The target is a pyruvate/ketoisovalerate oxidoreductase catalytic domain-containing protein from an unclassified Candidatus Bathyarchaeota archaeon.

Target sequence: MRLEVRIGGFGGQGVITMGHILGTAASLHLRLNAVMTESYGPEARGGACKTDIVVSDAAIDYPKTTRLDCLIAMNPDAYNSYIRDVREGGVVIFDSSLFEIEDKLSGIRYIGVEATKIAQGLGNPQVANVVMLGALSSAIGLFQMNALGSAVTERFPKTSVLNLKALKAGVEAAKRVKE

Starting Fv, numbered sequentially along each chain: VH: QVQLVQSGAEVKKPGSSVKVSCKASGGTSNKLIISWVRQAPGQGLEWMGWILIPSGTANYAQKFQGRVIITADESSNTAYMELNSLKSEDTAVYYCAKWASPMKVGGQDQSVNALDIWGQGTMVTVSS VL: DIVLTQTPLSLPVSLGDQASISCRSSQSPLQSYPYQEFHWYLQKPGQSPKLLIYKTSNRASGVPDRFSGSGSGTDFTLKISRVEAEDLGVYFCSQSYLFRRITFGAGTKLELK

Structure prediction before any mutation:
Amino acid sequence: MRLEVRIGGFGGQGVITMGHILGTAASLHLRLNAVMTESYGPEARGGACKTDIVVSDAAIDYPKTTRLDCLIAMNPDAYNSYIRDVREGGVVIFDSSLFEIEDKLSGIRYIGVEATKIAQGLGNPQVANVVMLGALSSAIGLFQMNALGSAVTERFPKTSVLNLKALKAGVEAAKRVKE
Amino acid sequence: QVQLVQSGAEVKKPGSSVKVSCKASGGTSNKLIISWVRQAPGQGLEWMGWILIPSGTANYAQKFQGRVIITADESSNTAYMELNSLKSEDTAVYYCAKWASPMKVGGQDQSVNALDIWGQGTMVTVSS
Amino acid sequence: DIVLTQTPLSLPVSLGDQASISCRSSQSPLQSYPYQEFHWYLQKPGQSPKLLIYKTSNRASGVPDRFSGSGSGTDFTLKISRVEAEDLGVYFCSQSYLFRRITFGAGTKLELK
Repeated sequence: MRLEVRIGGFGGQGVITMGHILGTAASLHLRLNAVMTESYGPEARGGACKTDIVVSDAAIDYPKTTRLDCLIAMNPDAYNSYIRDVREGGVVIFDSSLFEIEDKLSGIRYIGVEATKIAQGLGNPQVANVVMLGALSSAIGLFQMNALGSAVTERFPKTSVLNLKALKAGVEAAKRVKE
Repeated sequence: QVQLVQSGAEVKKPGSSVKVSCKASGGTSNKLIISWVRQAPGQGLEWMGWILIPSGTANYAQKFQGRVIITADESSNTAYMELNSLKSEDTAVYYCAKWASPMKVGGQDQSVNALDIWGQGTMVTVSS
Repeated sequence: DIVLTQTPLSLPVSLGDQASISCRSSQSPLQSYPYQEFHWYLQKPGQSPKLLIYKTSNRASGVPDRFSGSGSGTDFTLKISRVEAEDLGVYFCSQSYLFRRITFGAGTKLELK
């Protein structure tokens, strides 16, 4: 098996942190082979960034993504920049509190989650990234809550209660989405 | 190339349990995802769940939740399916199958959510 | 839950015939989007199922050109241009997505008249 996930958004720390959490969940808790890569686009001086996570049951000889199974779009620029890299039958998870997608492609599943609004309701808008990881858990059966929860608490030990609430909220929000 | 070899046929009484093994060999990885699928005589295929051998992480079909336990032993590269409280309608061939390696789609390797390698099957007969 | 409805359930043929097997995915009120991974398996008499067609139209390794798959939305078709004796058995359609549930159709038995 091979699974390719891209997270695109604004600011390196939130997006890169999500990639680190997914990589940890895959390699440490699921005990699969995983490679995380990060990049800033040429126009990304202080703006756009992405992280790619490749997961496989075999050695990863080609660590770059070829066709994404999942795109997490934290803003409209990430969606527009990366939607063409999503394979037919792939999934797009996006923050529907920040933007709507008008030109949805046939053959792609869309899951809009109000991640920023949910994070504000939890008292910290900075956990919107973790809400989006909860949505990923709902969309991809491989990333179960126990693996993601462990990775999140290891990354944020002092705020683990809040981040676990954010994960749970993302799972529940994604379950309620009708596409 | 991976091969999946299952344990032999079993005859069980109603109310008992059965544990079927599925050993993977001949591959380059011990990080396999194994599904269990059953087929009652003259019937179709029914997915029961999957397991990730390295971590023991399992997912179950809702119909079997609470009756089936899927486990793994990473050191022997073996998955197990245990079905409890057996009834006569549990009489079936039980297959293990591997989640597919990437396959060509339009000339490029892509993930495929299919079962590419199947074990030989294990007949479980539940009779009074 | 998704239900896959295969038609026909039994397809008697003569060798050399064309054969066509249909599979329809249910339109459940709770289902909001199309399924992208649709597969066909062949189970020959006394054997385990084998992957035949993956992702609607792609032949698995070693599958002859006489097999073709097509479909979109909820309607999928498997065709055999000229049936040979080795093609006899039960054909199952299947739908799956991203390590979640796998669903199978009830099967179509391809058999001699």

All structures and binding changes here are computed predictions, and none has been checked by measurement.

## Round 1: VH K31R/VL F99Y

VH K31 in CDR-H1 hydrogen-bonds to the target's R31 backbone and lies against its R31, L32, N33 and D57. VL F99 in CDR-L3 rests on target M1, G141 and L142. The pair of mutations is predicted to be highly damaging, and no reliable bound structure emerges. A broader guanidinium may not fit the lysine's site, or a hydroxyl may be unwelcome on a nonpolar patch.

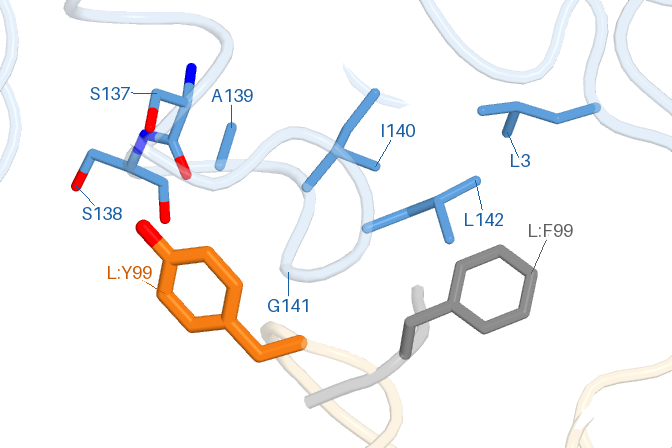
VL F99Y on the earlier pose near target L3, G141 and L142, with the old side chain gray, the new one orange and target residues blue. In every panel, a dashed line is a polar contact in that particular model; the description keeps to bonds found in a majority of the models.

## Round 2: VH S55R/VL Y97R

VH S55 in CDR-H2 touches target L30, and VL Y97 in CDR-L3 hydrogen-bonds to the target's G89 backbone. This variant is predicted to bind much more weakly and cannot be placed with confidence. Both mutations add positive charge near target arginines (R31 and R109), so repulsion is plausible, as is crowding.

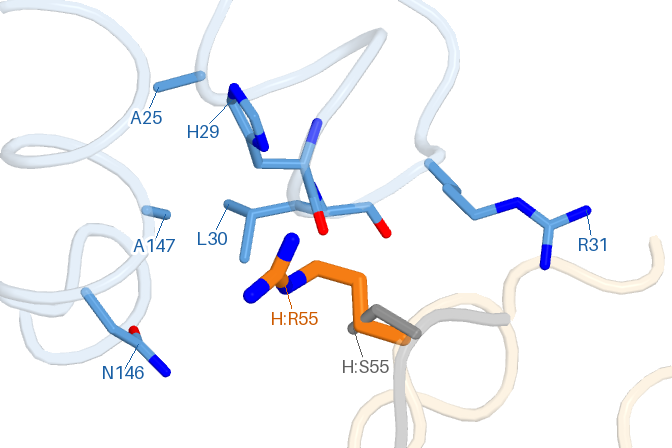
VH S55R on the earlier pose, near target H29, L30 and R31.

## Round 3: VH D109Q

VH D109 in CDR-H3 has no consistent contact with the target. Replacing it with neutral glutamine is predicted to improve binding greatly, and this becomes the working design. VH Q109 only grazes target T66, while VL L98 gains contact with target I140. That hardly explains so large a gain; losing the charge may change how the long loop settles.

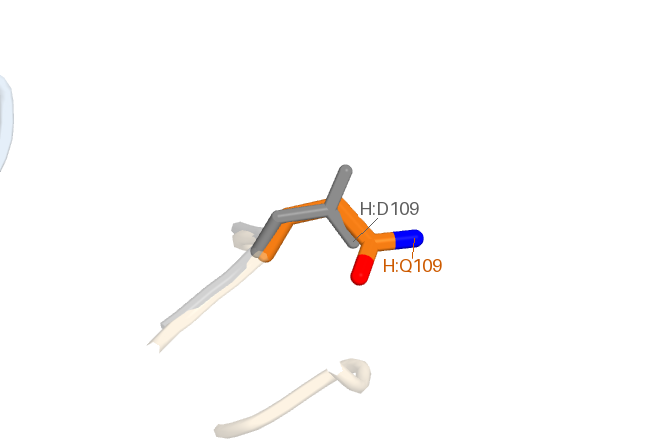
VH D109Q, with no target residue close enough to draw.

## Round 4: VH W99Y/VL Y97F

VH W99 in CDR-H3 just brushes target M1, and VL Y97 now lies against target R109. These aromatic swaps are expected to hurt badly, leaving no dependable pose. The tryptophan may support CDR-H3 from within, or the tyrosine's hydroxyl may matter, but the pair cannot separate these possibilities.

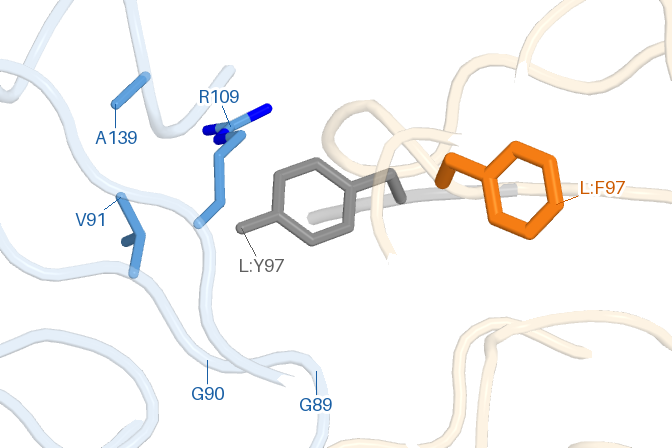
VL Y97F on the earlier pose, near target G89, V91 and R109.

## Round 5: VH L52Y/Q108F

VH L52 in CDR-H2 sits against target L30 and L32, while VH Q108 in CDR-H3 skims target R67. Binding is predicted to be severely impaired, and the complex is too uncertain to read contacts from. A tyrosine may be too bulky and polar for the leucine cluster, though the phenylalanine could also be responsible.

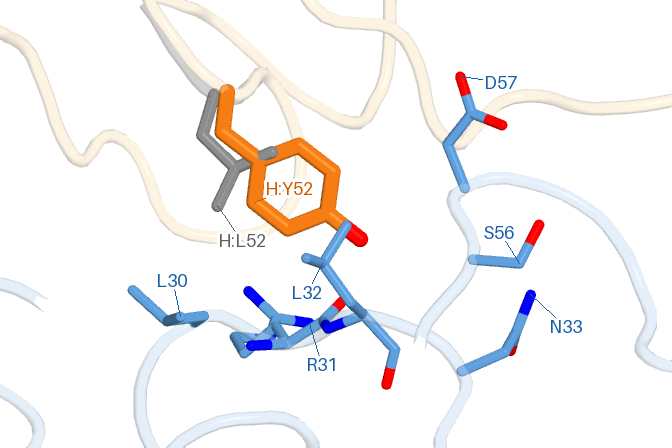
VH L52Y on the earlier pose, near target L30, R31 and L32.

## Round 6: VH W99Q/VL Y35A

VH W99 has only its light touch on target M1. VL Y35 in CDR-L1 lies against target S106 and G107 and hydrogen-bonds to the G107 backbone. Removing both rings is predicted to be very damaging, with no trustworthy binding mode. Both variants lacking VH W99 fare badly, which hints at a structural role, although each has a second mutation.

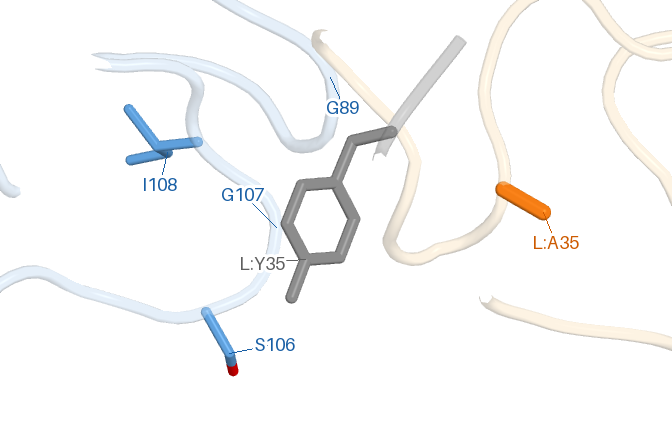
VL Y35A on the earlier pose, near target S106, G107 and I108.

## Round 7: VH Q108R

VH Q108, at the fringe of the interface beside target R67, now changes alone. The variant is predicted to bind more weakly. The arginine grazes target T66, and VL Y35 loses its packing against target G107. A positive charge next to the target's R67 is a likely liability.

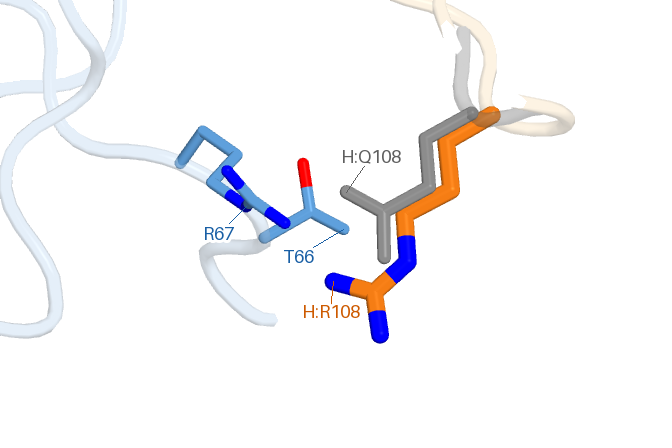
VH Q108R near target T66 and R67.

## Round 8: VL Q36S

VL Q36 in CDR-L1 makes no lasting target contact at this stage. Shortening it to serine is expected to hurt. The serine makes none either, but neighboring VL Y35 trades target G107 for V91. The effect may therefore come through the loop's shape.

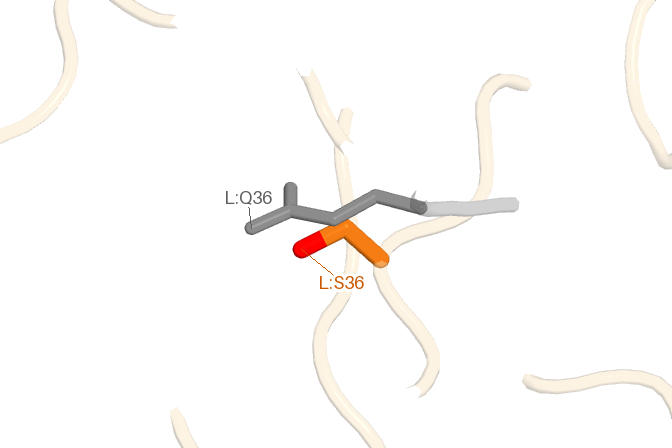
VL Q36S, with no target residue within drawing range.

## Round 9: VH P54V/VL Y35A

VH P54 in CDR-H2 touches target R31 and hydrogen-bonds to it through its own backbone. VL Y35 still meets target S106 and G107. This combination is predicted to be advantageous, and both mutations join the working design.

VH V54 keeps the proline's contacts, while VL A35 only skims target G89. VH P102 gains contact with target R2, and VL L98 with target D69, suggesting that the Fv reseats a little. Neither mutation can take sole credit, but the tyrosine is dispensable here, which points toward VH W99Q as the trouble in round 6.

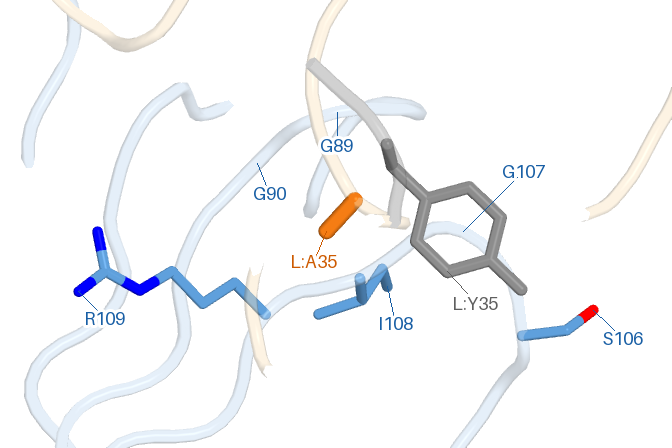
VL Y35A near target G89, S106 and G107.

## Round 10: VH S29N/VL S32P

VH S29 in CDR-H1 hydrogen-bonds to the backbone of target D57, and VL S32 in CDR-L1 has no regular target partner. The mutations are predicted to improve binding, and both are carried forward.

VH N29 hydrogen-bonds to target D57 itself, VH K31 picks up packing against target R31, and VH P102 reaches target A58. VL P32 stays off the target. The longer amide may suit the aspartate, and proline may stiffen CDR-L1, but their shares are unknown.

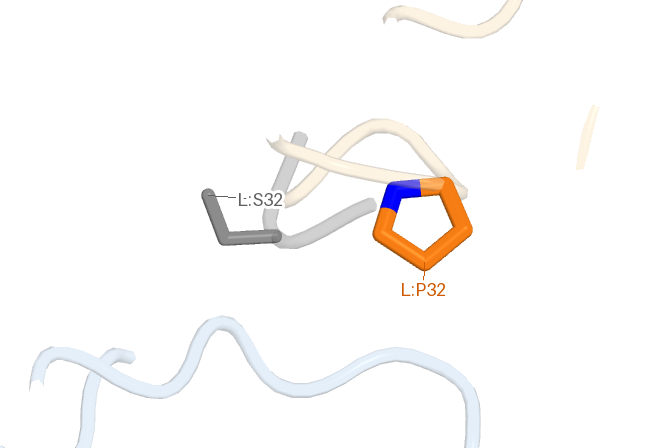
VL S32P, with the old binder laid onto the new pose and no target residue near enough to draw.

## Round 11: VH L52V/V54I

VH L52 spans target L30 and L32, and VH V54 lies against target R31 with a backbone hydrogen bond. The result is predicted to bind more weakly.

VH I54 preserves the valine's contacts, but VH V52 reaches only target L32. VH W50 and S55 gain contacts, while VH T57 leaves target Q144, VH S101 loses its hydrogen bond to target D57, and VH P102 leaves target A58. Valine is probably too short to bridge both leucines, although the isoleucine may contribute.

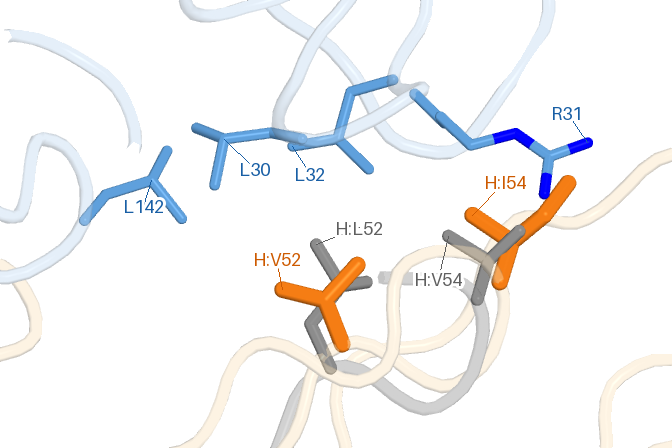
VH L52V/V54I near target L30, R31, L32 and L142.

## Round 12: VL L98H/F99W

VL L98 in CDR-L3 shares a backbone-to-backbone hydrogen bond with target G141, and VL F99 covers target M1, G141 and L142. The pair is predicted to impair binding heavily, and the bound arrangement becomes uncertain. Either a polar histidine or an oversized indole could upset this largely nonpolar site.

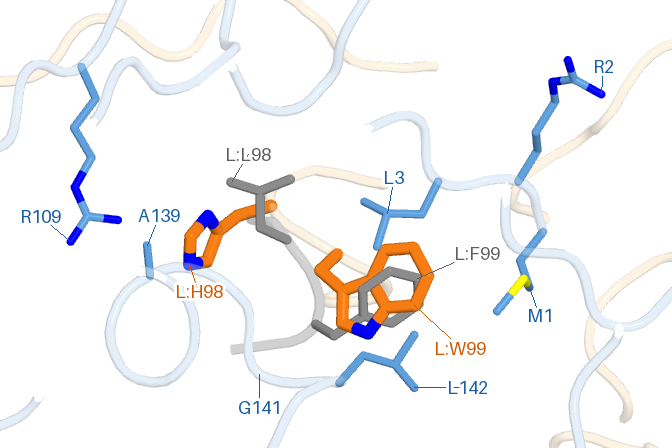
VL L98H/F99W near target M1, R109, G141 and L142.

## Round 13: VL L98D

VL L98, with its backbone bond to target G141, now changes by itself. Aspartate is expected to hurt greatly, and no credible pose is found. It could in principle make the same backbone bond, so the side chain is the likely problem. A carboxylate beside target V91 and I140 would probably be costly to strip of water, even with target R109 nearby.

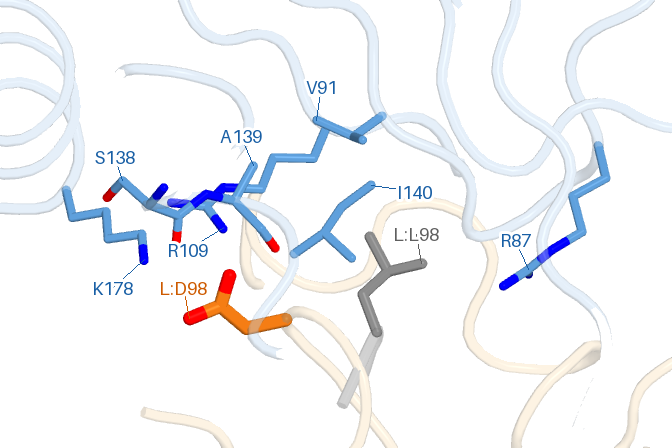
VL L98D on the earlier pose, near target V91, R109 and I140.

## Round 14: VH V54T/VL F99L

VH V54 contacts target R31 by packing and through its backbone, and VL F99 rests on target M1, G141 and L142. These mutations are predicted to be tolerated, with about the same binding, and the working design stays unchanged.

VH T54 keeps the backbone bond and trades its packing for a hydrogen bond to the target's L30 backbone. VL L99 retains target M1 and L142 but loses G141, as does the VL L98 backbone. VH K31 and T57 also lose packing against target R31 and L30, respectively. Gains and losses may cancel, and a smaller nonpolar residue seems workable at VL 99.

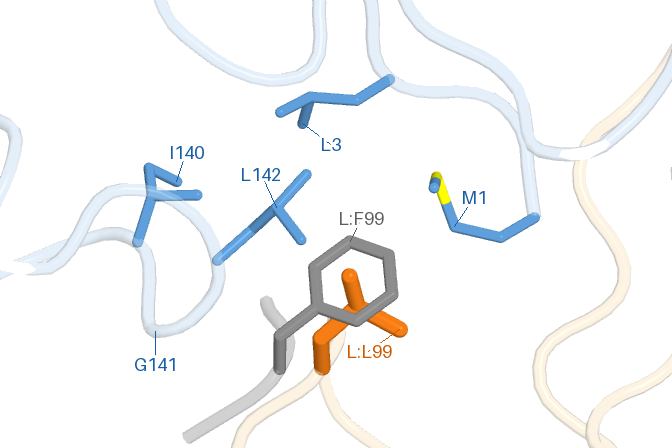
VL F99L near target M1, G141 and L142.

## Round 15: VH S111Y

VH S111 in CDR-H3 touches target R2 and hydrogen-bonds to its backbone. Tyrosine here is predicted to be strongly damaging. The ring lies against target M1 and R2, but the serine's hydrogen bond disappears. So do the VH A100 backbone bond to target M1, the VH P102 contact with M1, and the VH S101 bond to target D57. The bulk probably pries CDR-H3 away from the target's N-terminus.

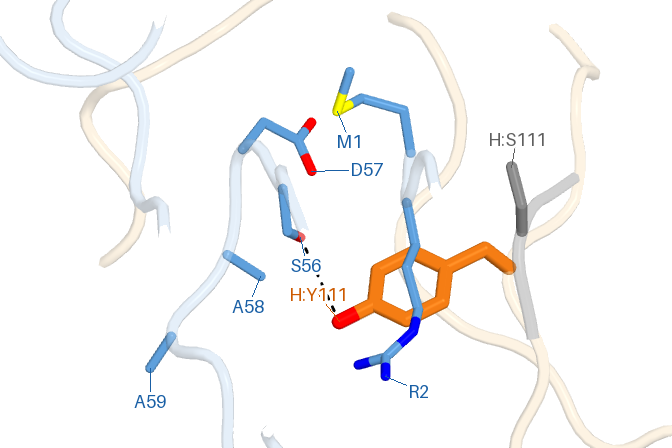
VH S111Y near target M1, R2 and D57.

## Round 16: VH S111G/VL L30V

VH S111 again starts with its packing and hydrogen bond at target R2, while VL L30 in CDR-L1 has no stable target contact. This variant is predicted to bind more tightly and becomes the working design.

VH G111 only brushes target R2, and VL V30 remains off the target, so direct contacts do not explain the gain. Together with the tyrosine result, it suggests that room at VH 111 matters more than the serine's bond, though VL L30V may contribute.

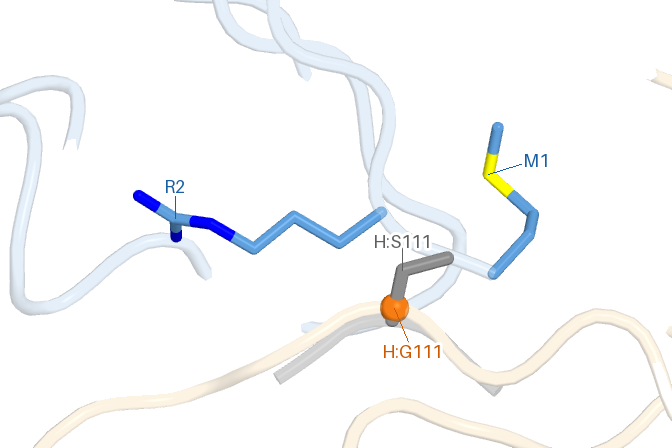
VH S111G near target M1 and R2.

## What this target wants

The round 16 design is the best overall and is predicted to bind much more tightly than the start. It carries VH S29N/P54V/D109Q/S111G and VL L30V/S32P/Y35A.

Final sequence: VH: QVQLVQSGAEVKKPGSSVKVSCKASGGTNNKLIISWVRQAPGQGLEWMGWILIVSGTANYAQKFQGRVIITADESSNTAYMELNSLKSEDTAVYYCAKWASPMKVGGQQQGVNALDIWGQGTMVTVSS VL: DIVLTQTPLSLPVSLGDQASISCRSSQSPVQPYPAQEFHWYLQKPGQSPKLLIYKTSNRASGVPDRFSGSGSGTDFTLKISRVEAEDLGVYFCSQSYLFRRITFGAGTKLELK

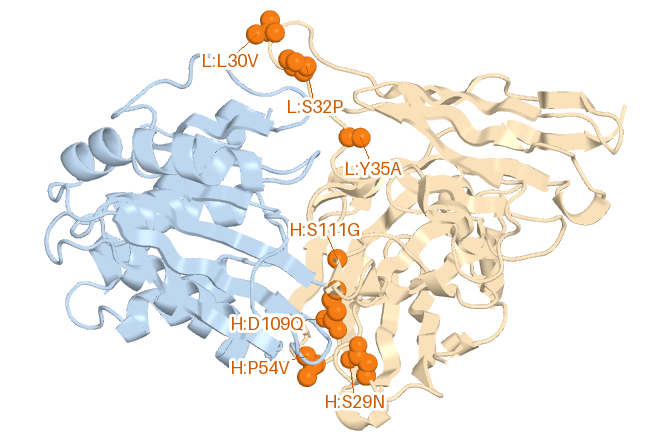
The final complex, with the target pale blue, the binder pale orange and the side chains that differ from the start as orange spheres.

The predictions favor well-fitted nonpolar side chains on two patches. VH L52 bridges target L30 and L32, with VH V54, S55 and T57 alongside. VL L98 and F99 cover target V91, M1, G141 and L142, helped by VH I33 and W50. Leucine looks best at VH 52 and VL 98, and phenylalanine or possibly leucine suits VL 99.

Polar groups hold the surroundings. VH N29 and S101 hydrogen-bond to target D57, and VH K31 to the target's R31 backbone. VH E74 and VL E37 form salt bridges with target R31 and R87, while VL Q36 now bonds to target R87 and G89. The VH A100 backbone pairs with target M1, a contact that seems to need a small residue at VH 111. Neutral glutamine is favored over aspartate at VH 109.

The clearest things to avoid, according to the predictions, are aspartate at VL 98, bulk at VH 111, arginine at VH 108 and serine at VL 36. VH K31, VH W99 and VL Y97 also look worth keeping, though they were only changed in pairs.